A protein surface that mixes acidic side chains with exposed rings asks two things of a binder: polar partners for its charges and close-fitting cover for its nonpolar patches. The target here, a bacterial DUF2283 domain-containing protein, presents such a surface across several strands and loops, and the binder is an antibody Fv.

Target sequence: MKKPKVSFRPYGGSGPLSIHWYDAFGDAEEAVRGEGVCWYSPRGEILAVEFDDVDFSSDDQTLELKDGSIVHIKVKEGRVHTDLRQPSVDTAKERRAR

Starting design: VH: QVQLVQSGAEVKKPGASVKVSCKASGYDLDNVKIHWVRQAPGQRLEWMGWIGLDTSSKRYSQKFQDRVTITRDTSTTTAYMELSSLRSEDTAVYYCALTDRGRRNRALDIWGQGTMVTVSS VL: DIVMTQSPDSLAVSLGERATINCKSSQSLYYPQYGKNYLAWYQQKPGQPPNLLIYWASTRASGVPDRFSGSGSGTDFTLTISSLQAEDVAVYYCHQYLASPRTFGGGTKVEIK

This is the structural model for those sequences.
Amino acid sequence: MKKPKVSFRPYGGSGPLSIHWYDAFGDAEEAVRGEGVCWYSPRGEILAVEFDDVDFSSDDQTLELKDGSIVHIKVKEGRVHTDLRQPSVDTAKERRAR
Amino acid sequence: QVQLVQSGAEVKKPGASVKVSCKASGYDLDNVKIHWVRQAPGQRLEWMGWIGLDTSSKRYSQKFQDRVTITRDTSTTTAYMELSSLRSEDTAVYYCALTDRGRRNRALDIWGQGTMVTVSS
Amino acid sequence: DIVMTQSPDSLAVSLGERATINCKSSQSLYYPQYGKNYLAWYQQKPGQPPNLLIYWASTRASGVPDRFSGSGSGTDFTLTISSLQAEDVAVYYCHQYLASPRTFGGGTKVEIK
């Protein structure tokens, strides 16, 4: 995965926050758990996610995606930290089968 | 198709609390957010907060956070809004509404019929 | 909070004529990463809940007649009713859903002249 770009509009105290590993367009799919959406490639690869309503001063949110991937953000002292945890090597074969 | 049906009108005295229910029914209710919006007579709409029906995630408007409690019952797909320490200026129609599933618009697409809450001495 | 300001407060339009309602936000509603303006228009008739007309500033909601259109970007938005019908008498609200708290305009009452 590429190092992601984190984007949000800094006006107001809260709003949507996007994470892009790749350029994404079109319709997104809702996360299985959590408050956000994910864009997928035609092959099912994760392109980008967007968290619905993030507090830009302090927040801690997680999305669970349909392939079992977990996206986590933590906002602390105005800084945004992101983590993407994907399933193990064996899941690459399962993703292709899906 | 999704429908939101709210509980009936309430008359309350100042200092009391009111709890309004909003039952969601229809297909694909996973990841539904129920928003609460009120409208005093002749006034603009005022957003109060939301709750995720399947996640229990919630947000409150800072204006109401000291007095409002938003809850849900997943077994009945019902959201509740309780407003405490009622004042005469809380007299309003209280609406529940939801955002479109699938993120096509994120706007408040489906609305309940409204619940009139009257606060008078 | 993002303040939403509508003009005019009321307007009277002859049947079949054009009605134009303006909405201005105190901050930009355009989110470049998504390429959308987070603005909606609602119609509300007496005793009824609001009805969604337009979302993302210019996209007509399902079942909304073609005479309703939205335009604008950033901080300035317009709802146009191209040929006013009797059933269009209502109060119209703009609404931003970019930032919490989500906020509404003061409304524009449309009447038949």
């Amino acid at each position: 995965m590429k190092k992601p770009k984190v984007s949000f509009r800094p006006y107001g105290g809260s709003g949507p926050l996007s994470i892009h590993w790749y350029d994404a367009f079109g319709d997104a799919e809702e996360a299985v758990r959590g408050e956000g959406v994910c864009w997928y490639s035609p092959r099912g690869e994760i392109l980008a996610v967007e968290f619905d309503d993030v507090d830009f001063s302090s927040d801690d949110q997680t999305l669970e995606l349909k392939d079992g991937s977990i996206v986590h953000i933590k906002v602390k002292e105005g800084r945004v930290h992101t983590d993407l945890r994907q399933p193990s090597v064996d899941t690459a074969k399962e993703r292709r089968a899906r | 198709q999704v429908q939101l049906v709210q509980s009936g009108a309430e008359v309350k005295k100042p200092g009391a609390s009111v709890k309004v229910s909003c039952k969601a029914s229809g297909y694909d209710l996973d990841n539904v957010k129920i928003h609460w919006v009120r409208q005093a007579p002749g006034q603009r709409l005022e957003w109060m907060g939301w709750i995720g029906l399947d996640t229990s995630s919630k947000r409150y408007s800072q204006k109401f956070q000291d007095r409002v409690t938003i809850t849900r019952d997943t077994s009945t797909t019902t959201a509740y809004m309780e407003l405490s320490s009622l004042r005469s200026e809380d007299t309003a129609v209280y609406y529940c509404a939801l955002t479109d599933r699938g993120r096509r618009n994120r706007a408040l697409d489906i609305w309940g019929q409204g619940t009139m809450v009257t606060v008078s001495s | 909070d993002i303040v939403m300001t509508q003009s005019p407060d009321s307007l009277a339009v002859s049947l079949g004529e054009r009605a134009t309602i303006n909405c201005k936000s105190s901050q930009s509603l355009y989110y470049p990463q998504y390429g959308k303006n987070y603005l909606a228009w609602y119609q509300q008739k007496p005793g009824q809940p609001p009805n969604l007309l337009i979302y993302w500033a210019s996209t007509r909601a399902s079942g909304v007649p073609d005479r309703f259109s939205g335009s604008g970007s950033g901080t300035d938005f317009t709802l146009t009713i191209s040929s006013l019908q009797a059933e269009d008498v209502a109060v119209y609200y703009c609404h931003q859903y970019l930032a919490s708290p989500r906020t509404f305009g003061g409304g524009t009452k449309v009447e038949i002249k």

All structures and binding effects described here are computed predictions, and none has been tested experimentally. Numbering is sequential along each chain. Binder residues are marked VH or VL, and unmarked residues belong to the target.

## Variant 1

VH arginine 101 changes to methionine, VL glutamine 33 to phenylalanine and VL tyrosine 34 to isoleucine. The arginine grazes Glu30, the glutamine hydrogen-bonds to Ser7 and lies against His20, and the tyrosine rests on Trp39.

The variant scores far above the starting design and becomes the current lead. VH Met101 packs against Glu35, Gly36 and Asp52, VL Phe33 covers Ser18 and His20, and VL Ile34 stays on Trp39. Added nonpolar packing probably explains the gain, although the three contributions are not separated.

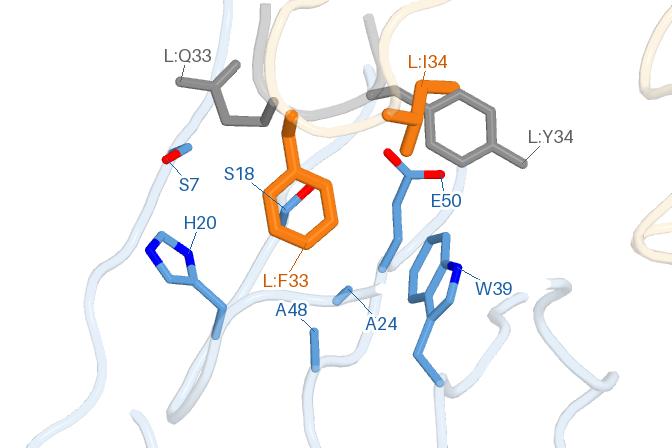
VL glutamine 33 to phenylalanine and tyrosine 34 to isoleucine near Ser7, Ser18, His20 and Trp39, with old side chains gray, new ones orange and target residues blue. The close-ups each come from a single predicted structure, whose polar contacts are dashed; the text counts only contacts that most of the models share.

## Variant 2

VH threonine 55, hydrogen-bonded to Glu35, changes to isoleucine. VH methionine 101, packed on Glu35, Gly36 and Asp52, reverts to arginine, and VL isoleucine 34, on Trp39, to tyrosine.

The combination is predicted to be deleterious. VL Tyr34 keeps the Trp39 contact, but VH Ile55 loses its hold and VH Arg101 only brushes Val32, suggesting that the cost arises around Glu35.

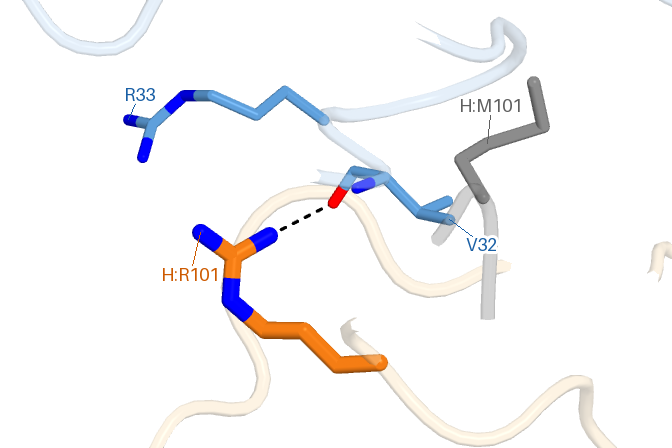
VH methionine 101 to arginine near Val32 and Arg33, with the old binder laid onto the new pose.

## Variant 3

VH arginine 103, which skims Ala28, changes to tyrosine, and VL tyrosine 31 to leucine. VL Tyr31 packs on Arg9 and Pro16 and hydrogen-bonds to Ser18 and the Ser7 backbone.

This variant scores far below the lead, with no reliable binding arrangement. Leucine offers neither a flat ring nor a hydroxyl, making it the likelier cause.

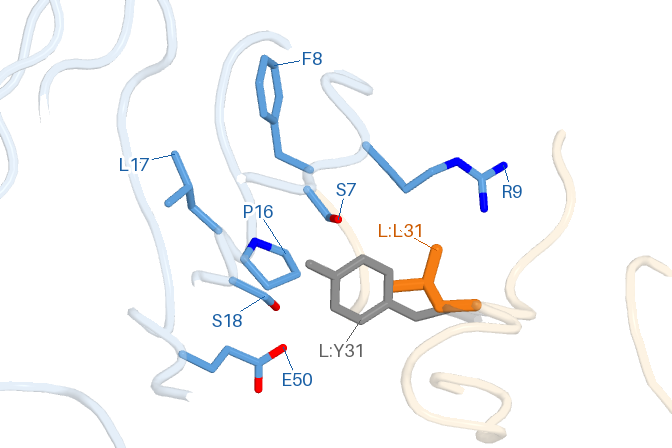
VL tyrosine 31 to leucine near Ser7, Arg9, Pro16 and Ser18, with the variant laid onto the earlier pose.

## Variant 4

VL phenylalanine 33, on Ser18 and His20, changes to leucine. VL serine 100, hydrogen-bonded to Asp53 and the Ser14 backbone, changes to aspartate.

The pair is predicted to be strongly deleterious. VL Leu33 keeps its partners and adds Trp39, but VL Asp100 places a negative charge beside Asp53. Repulsion may explain why the binder shifts and VH Lys33 loses its salt bridge to Asp52.

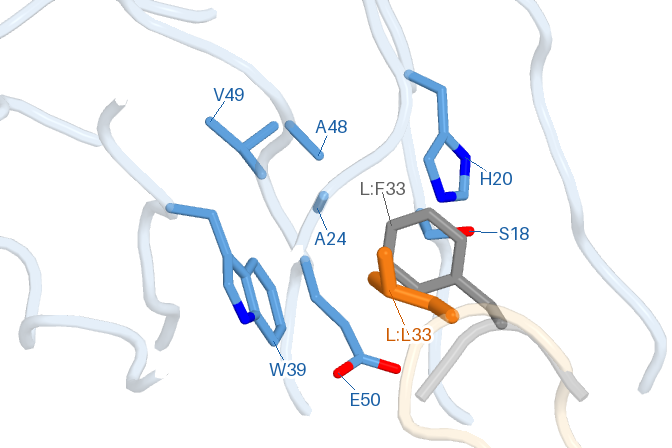
VL phenylalanine 33 to leucine near Ser18, His20 and Trp39.

## Variant 5

VH serine 57 changes to alanine, VL glutamine 27 to phenylalanine and VL serine 28 to tryptophan. The glutamine lies on Tyr11, while the serines graze Glu35 and Arg9, respectively.

The result scores below the lead. Both new rings pack on Arg9, and VL Phe27 also meets Tyr11, whereas VH Ala57 makes no lasting contact and VH Thr55 packs less on Glu35. Extra contacts evidently do not guarantee a better prediction.

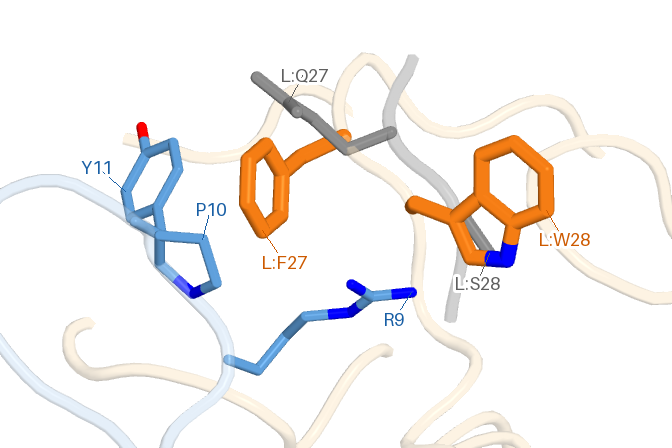
VL glutamine 27 to phenylalanine and serine 28 to tryptophan near Arg9, Pro10 and Tyr11.

## Variant 6

In VH, glycine 52 changes to lysine, glycine 102 to aspartate and arginine 103 to lysine. The first brushes Glu35, the second hydrogen-bonds through its backbone to Glu30, and the third skims Ala28.

These mutations are predicted to be deleterious. None of the new residues engages the target, and VH Asn31 and VH Thr55 lose hydrogen bonds. Replacing the glycines may disturb the loops, and Glu30 may repel the aspartate.

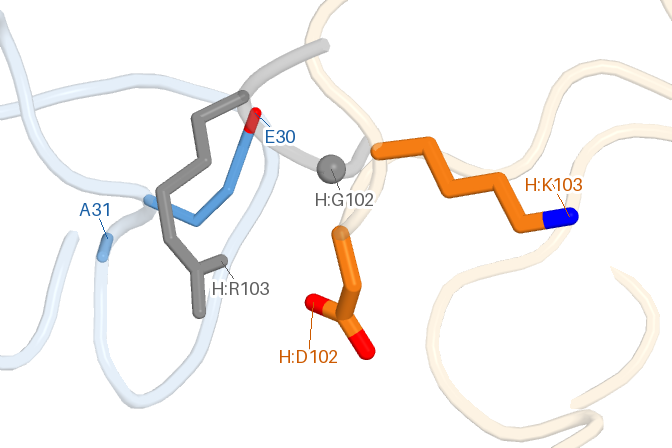
VH glycine 102 to aspartate and arginine 103 to lysine near Glu30 and Ala31, with the old binder laid onto the new pose.

## Variant 7

VH methionine 101 reverts to arginine and VL phenylalanine 33 to glutamine. The methionine packs on Glu35, Gly36 and Asp52, the phenylalanine on Ser18 and His20.

The double reversion scores below the lead. VL Gln33 regains its bond to Ser7, but VH Arg101 only grazes Glu30 and Ala31. At least one of the two nonpolar residues therefore appears to contribute to the earlier gain.

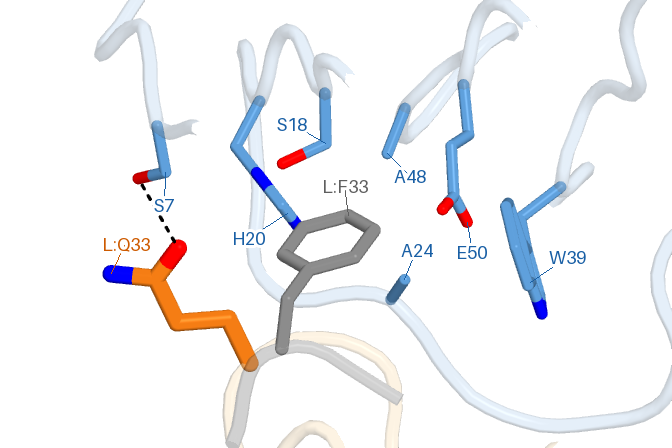
VL phenylalanine 33 to glutamine near Ser7, Ser18 and His20.

## Variant 8

In VH, aspartate 28 changes to asparagine, asparagine 31 to glycine and arginine 103 to leucine. The aspartate has no stable partner, the asparagine hydrogen-bonds to the Ala31 and Gly34 backbones, and the arginine skims Ala28.

The variant falls far below the lead. VH Gly31 merely brushes Glu35, and the other two new residues make no lasting contact. The lost hydrogen bonds may contribute, but need not account for so large a drop.

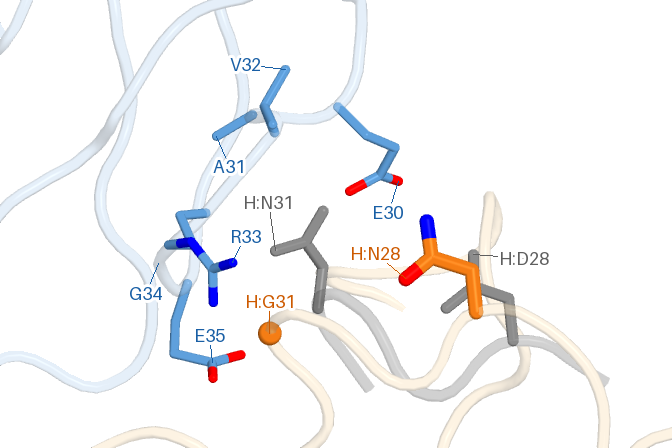
VH asparagine 31 to glycine and aspartate 28 to asparagine beside the loop from Glu30 to Glu35.

## Variant 9

VH aspartate 100, close to the like-charged Glu30, changes to asparagine. VL phenylalanine 33, on Ser18 and His20, changes to tyrosine, and VL tyrosine 38, hydrogen-bonded to Glu50, to lysine.

The predicted effect is strongly deleterious, and the complex cannot be modeled with confidence. Both charge changes look suited to an acidic surface, so the loss may instead reflect shape, such as removal of the VL Tyr38 ring.

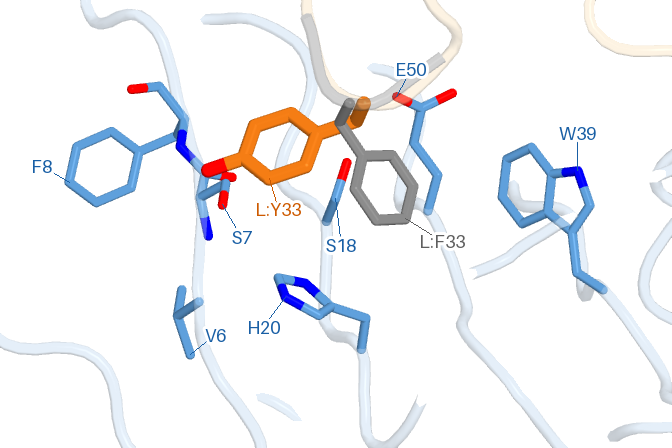
VL phenylalanine 33 to tyrosine near Ser7, Ser18 and His20, with the variant laid onto the earlier pose.

## Variant 10

VH serine 57, which grazes Glu35, changes to asparagine, and VL isoleucine 34, on Trp39, returns to tyrosine.

The pair is predicted to be beneficial, and this variant becomes the current lead. VH Asn57 lightly touches Asp60 and Gln61, and VL Tyr34 packs on Trp39. VH Thr55 releases Glu35, but VH Arg106 gains packing on Asp52, VL Phe33 reaches Phe8, and VL Tyr31 bonds to the Pro16 backbone. The benefit may come from this resettling, since the same tyrosine also appears in the lower-scoring variant 2.

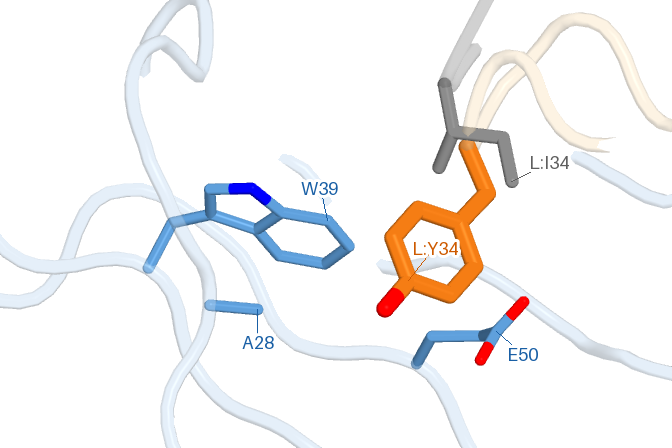
VL isoleucine 34 to tyrosine near Ala28, Trp39 and Glu50.

## Variant 11

In VH, asparagine 31 and serine 56 each change to glycine, and glycine 102 to arginine. Only the asparagine has steady contacts, its hydrogen bonds to the Ala31 and Gly34 backbones.

This variant scores below the new lead. VH Arg102 packs on Val32, but VH Gly31 makes only glancing contact and VH Arg59 loses its salt bridge to Asp59. The new glycines may loosen their loops.

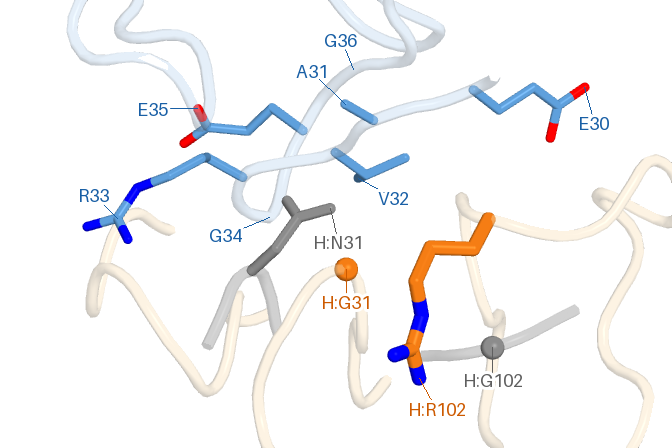
VH asparagine 31 to glycine and glycine 102 to arginine near Glu30, Val32 and Gly34.

## Variant 12

VH asparagine 31, bonded to Ala31 and Gly34, changes to arginine, and VL tyrosine 34, on Trp39, to histidine. VH arginine 59, which forms salt bridges with Asp53 and Asp59, changes to phenylalanine.

Together they are predicted to be strongly deleterious. VH Arg31 bonds to the Val32 backbone, VL His34 adds a bond to Glu50, and VH Phe59 lies on Gly13 and Ser14. These contacts probably cannot repay the lost salt bridges, which include that from VH Lys33 to Asp52.

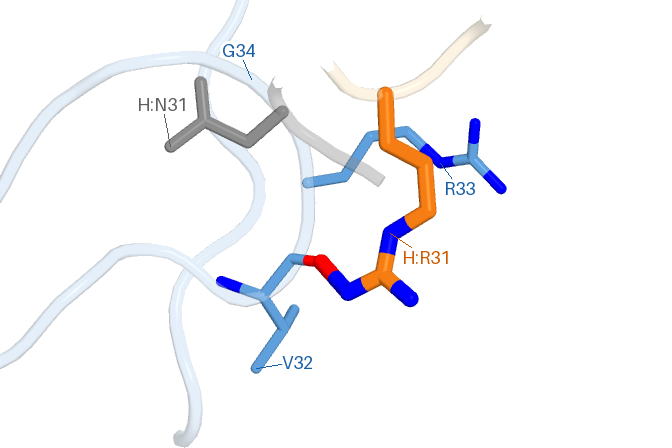
VH asparagine 31 to arginine near Val32, Arg33 and Gly34, with the old binder laid onto the new pose.

## Variant 13

VH glycine 102, without a steady partner, changes to arginine, and VL tyrosine 30, which grazes Arg9, to phenylalanine.

The variant scores below the lead. VH Arg102 only brushes Glu30, and VL Phe30 makes no lasting contact. A weaker fit around Asp53, which loses a hydrogen bond from VH Arg59 and packing from VL Arg102, may be responsible.

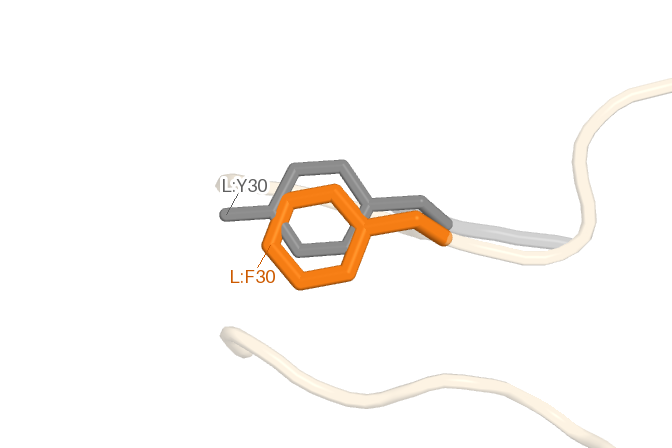
VL tyrosine 30 to phenylalanine, with no target residue close enough to be drawn.

## Variant 14

VH aspartate 30 changes to glycine, VH asparagine 57 to aspartate and VL alanine 99 to threonine. They lightly touch Val32 and Arg33, Asp60 and Gln61, and Ser14 and Gly15, respectively.

The combination is predicted to be neutral, and the lead is retained. Both VH positions lose contact, while VL Thr99 still grazes Ser14. Such marginal contacts seem to carry little weight.

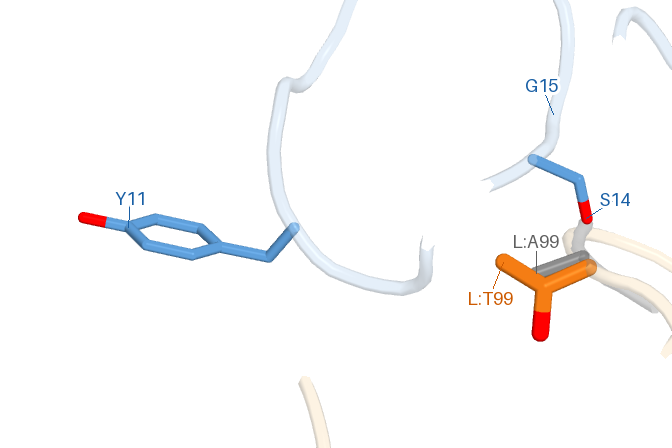
VL alanine 99 to threonine near Tyr11, Ser14 and Gly15.

## Variant 15

VH lysine 33 changes to tyrosine, VH arginine 104 to methionine and VL leucine 98 to tyrosine. The lysine contacts Glu35 and pairs with Asp52, the arginine contacts Ala28 and pairs with Asp27, and the leucine rests on Pro16.

The result scores far below the lead. VL Tyr98 spreads over Arg9, Gly15 and Pro16, but both VH replacements disengage. Losing two salt bridges likely outweighs the added packing.

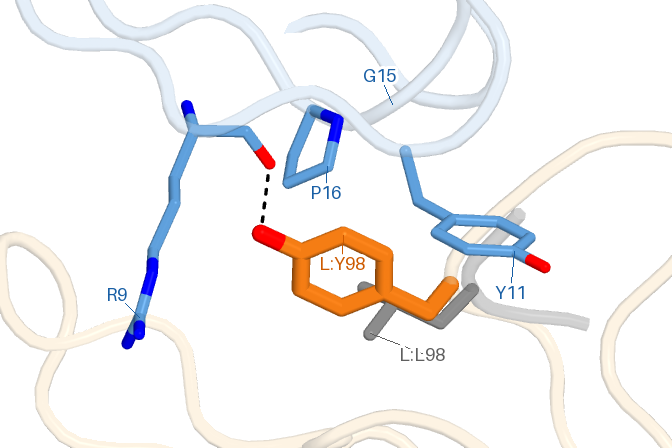
VL leucine 98 to tyrosine near Arg9, Gly15 and Pro16.

## Variant 16

VH threonine 55, which skims Gly34, and VL phenylalanine 33, now on Ser7 and Phe8, each change to aspartate. VL tyrosine 38, packed on Pro16 and bonded to Glu50, changes to asparagine.

These mutations are predicted to be strongly deleterious, leaving no dependable model of the complex. They remove two rings and bring two negative charges to an acidic target, and either change could be costly.

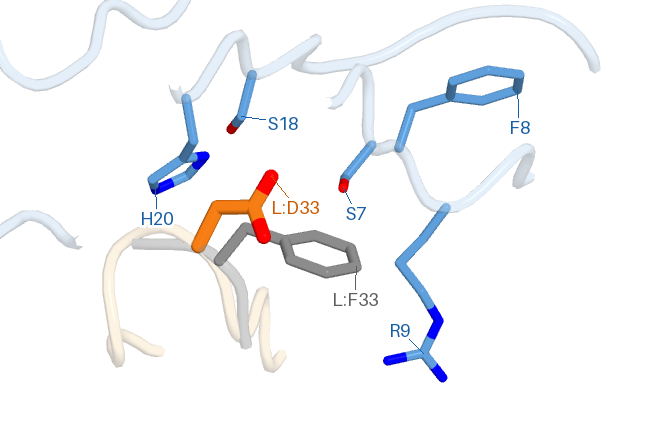
VL phenylalanine 33 to aspartate near Ser7, Phe8 and His20, with the variant laid onto the earlier pose.

## Variant 17

In VH, aspartate 28 changes to asparagine and glycine 102 to arginine. Neither original residue holds a steady contact.

The pair scores far below the lead. VH Arg102 bonds to Glu30 through its backbone, while VL Tyr31 loses a bond to Ser18 and VL Phe33 leaves Phe8. The contacts do not explain the size of the drop. Variant 8 shares VH Asn28, hinting at an indirect role for the aspartate.

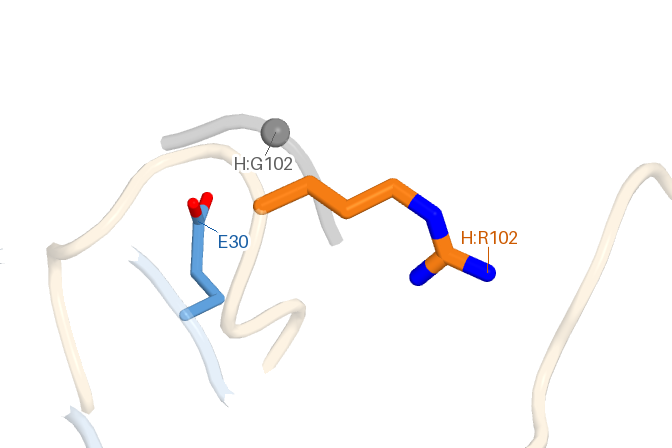
VH glycine 102 to arginine beside Glu30.

## Variant 18

In VH, asparagine 31, bonded to Ala31 and Gly34, changes to glycine, and glycine 102, with no stable partner, to arginine.

The predicted effect is neutral, so the lead stands. VH Gly31 loses contact, but VH Arg102 packs on Glu30, and VH Thr55 and VH Asn57 bond to Glu35, perhaps in compensation. Variant 11 differs only by VH serine 56 to glycine, which implicates that mutation in its lower standing.

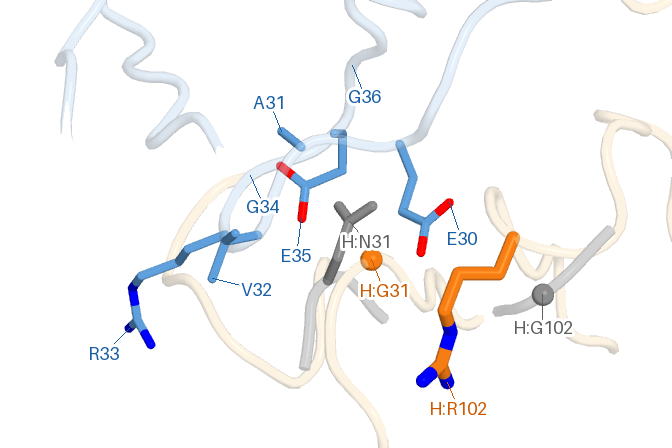
VH asparagine 31 to glycine and glycine 102 to arginine beside the stretch from Glu30 to Gly36.

## What the predictions favor

The best design is variant 10, which scores far above the start and has an interface modeled with moderate confidence. It carries VH serine 57 to asparagine, VH arginine 101 to methionine and VL glutamine 33 to phenylalanine.

Final design: VH: QVQLVQSGAEVKKPGASVKVSCKASGYDLDNVKIHWVRQAPGQRLEWMGWIGLDTSNKRYSQKFQDRVTITRDTSTTTAYMELSSLRSEDTAVYYCALTDMGRRNRALDIWGQGTMVTVSS VL: DIVMTQSPDSLAVSLGERATINCKSSQSLYYPFYGKNYLAWYQQKPGQPPNLLIYWASTRASGVPDRFSGSGSGTDFTLTISSLQAEDVAVYYCHQYLASPRTFGGGTKVEIK

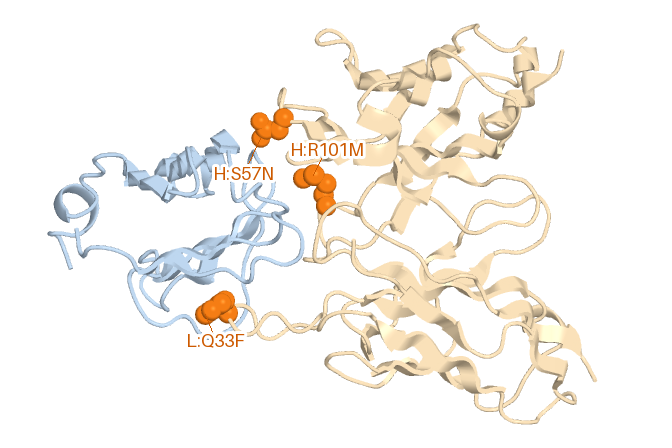
The final complex, with the target pale blue, the binder pale orange and side chains that differ from the start as orange spheres.

On the acidic part of the site, the predictions favor positive side chains placed to form salt bridges: VH Lys33 with Asp52, VH Arg59 with Asp53 and Asp59, VH Arg104 with Asp27, VH Arg106 with Glu50 and Asp52, and VL Arg102 with Asp52 and Asp53. Charge alone is not enough, since arginine at VH 101 or 102 forms no salt bridge and appears in no improved variant. Methionine is the preferred residue tried at VH 101, although it has no prominent contact in the final model.

On the neighboring surface, the predictions favor aromatic rings: VL Tyr31 across Arg9 and Pro16, VL Phe33 on Ser7 and Phe8, VL Tyr34 on Trp39 (where isoleucine also fits), and VL Tyr38 at Pro16 and Glu50. VL Ser100 supplies a small, neutral hydrogen-bonding partner for Asp53.

Because the mutations come in groups, these assignments remain inferences. The changes to avoid appear to be placing a carboxylate beside Asp53, trading salt bridges for packing, removing the rings at VL 31, 33 or 38, and altering VH Asp28 or VH Ser56 simply because they do not touch the target.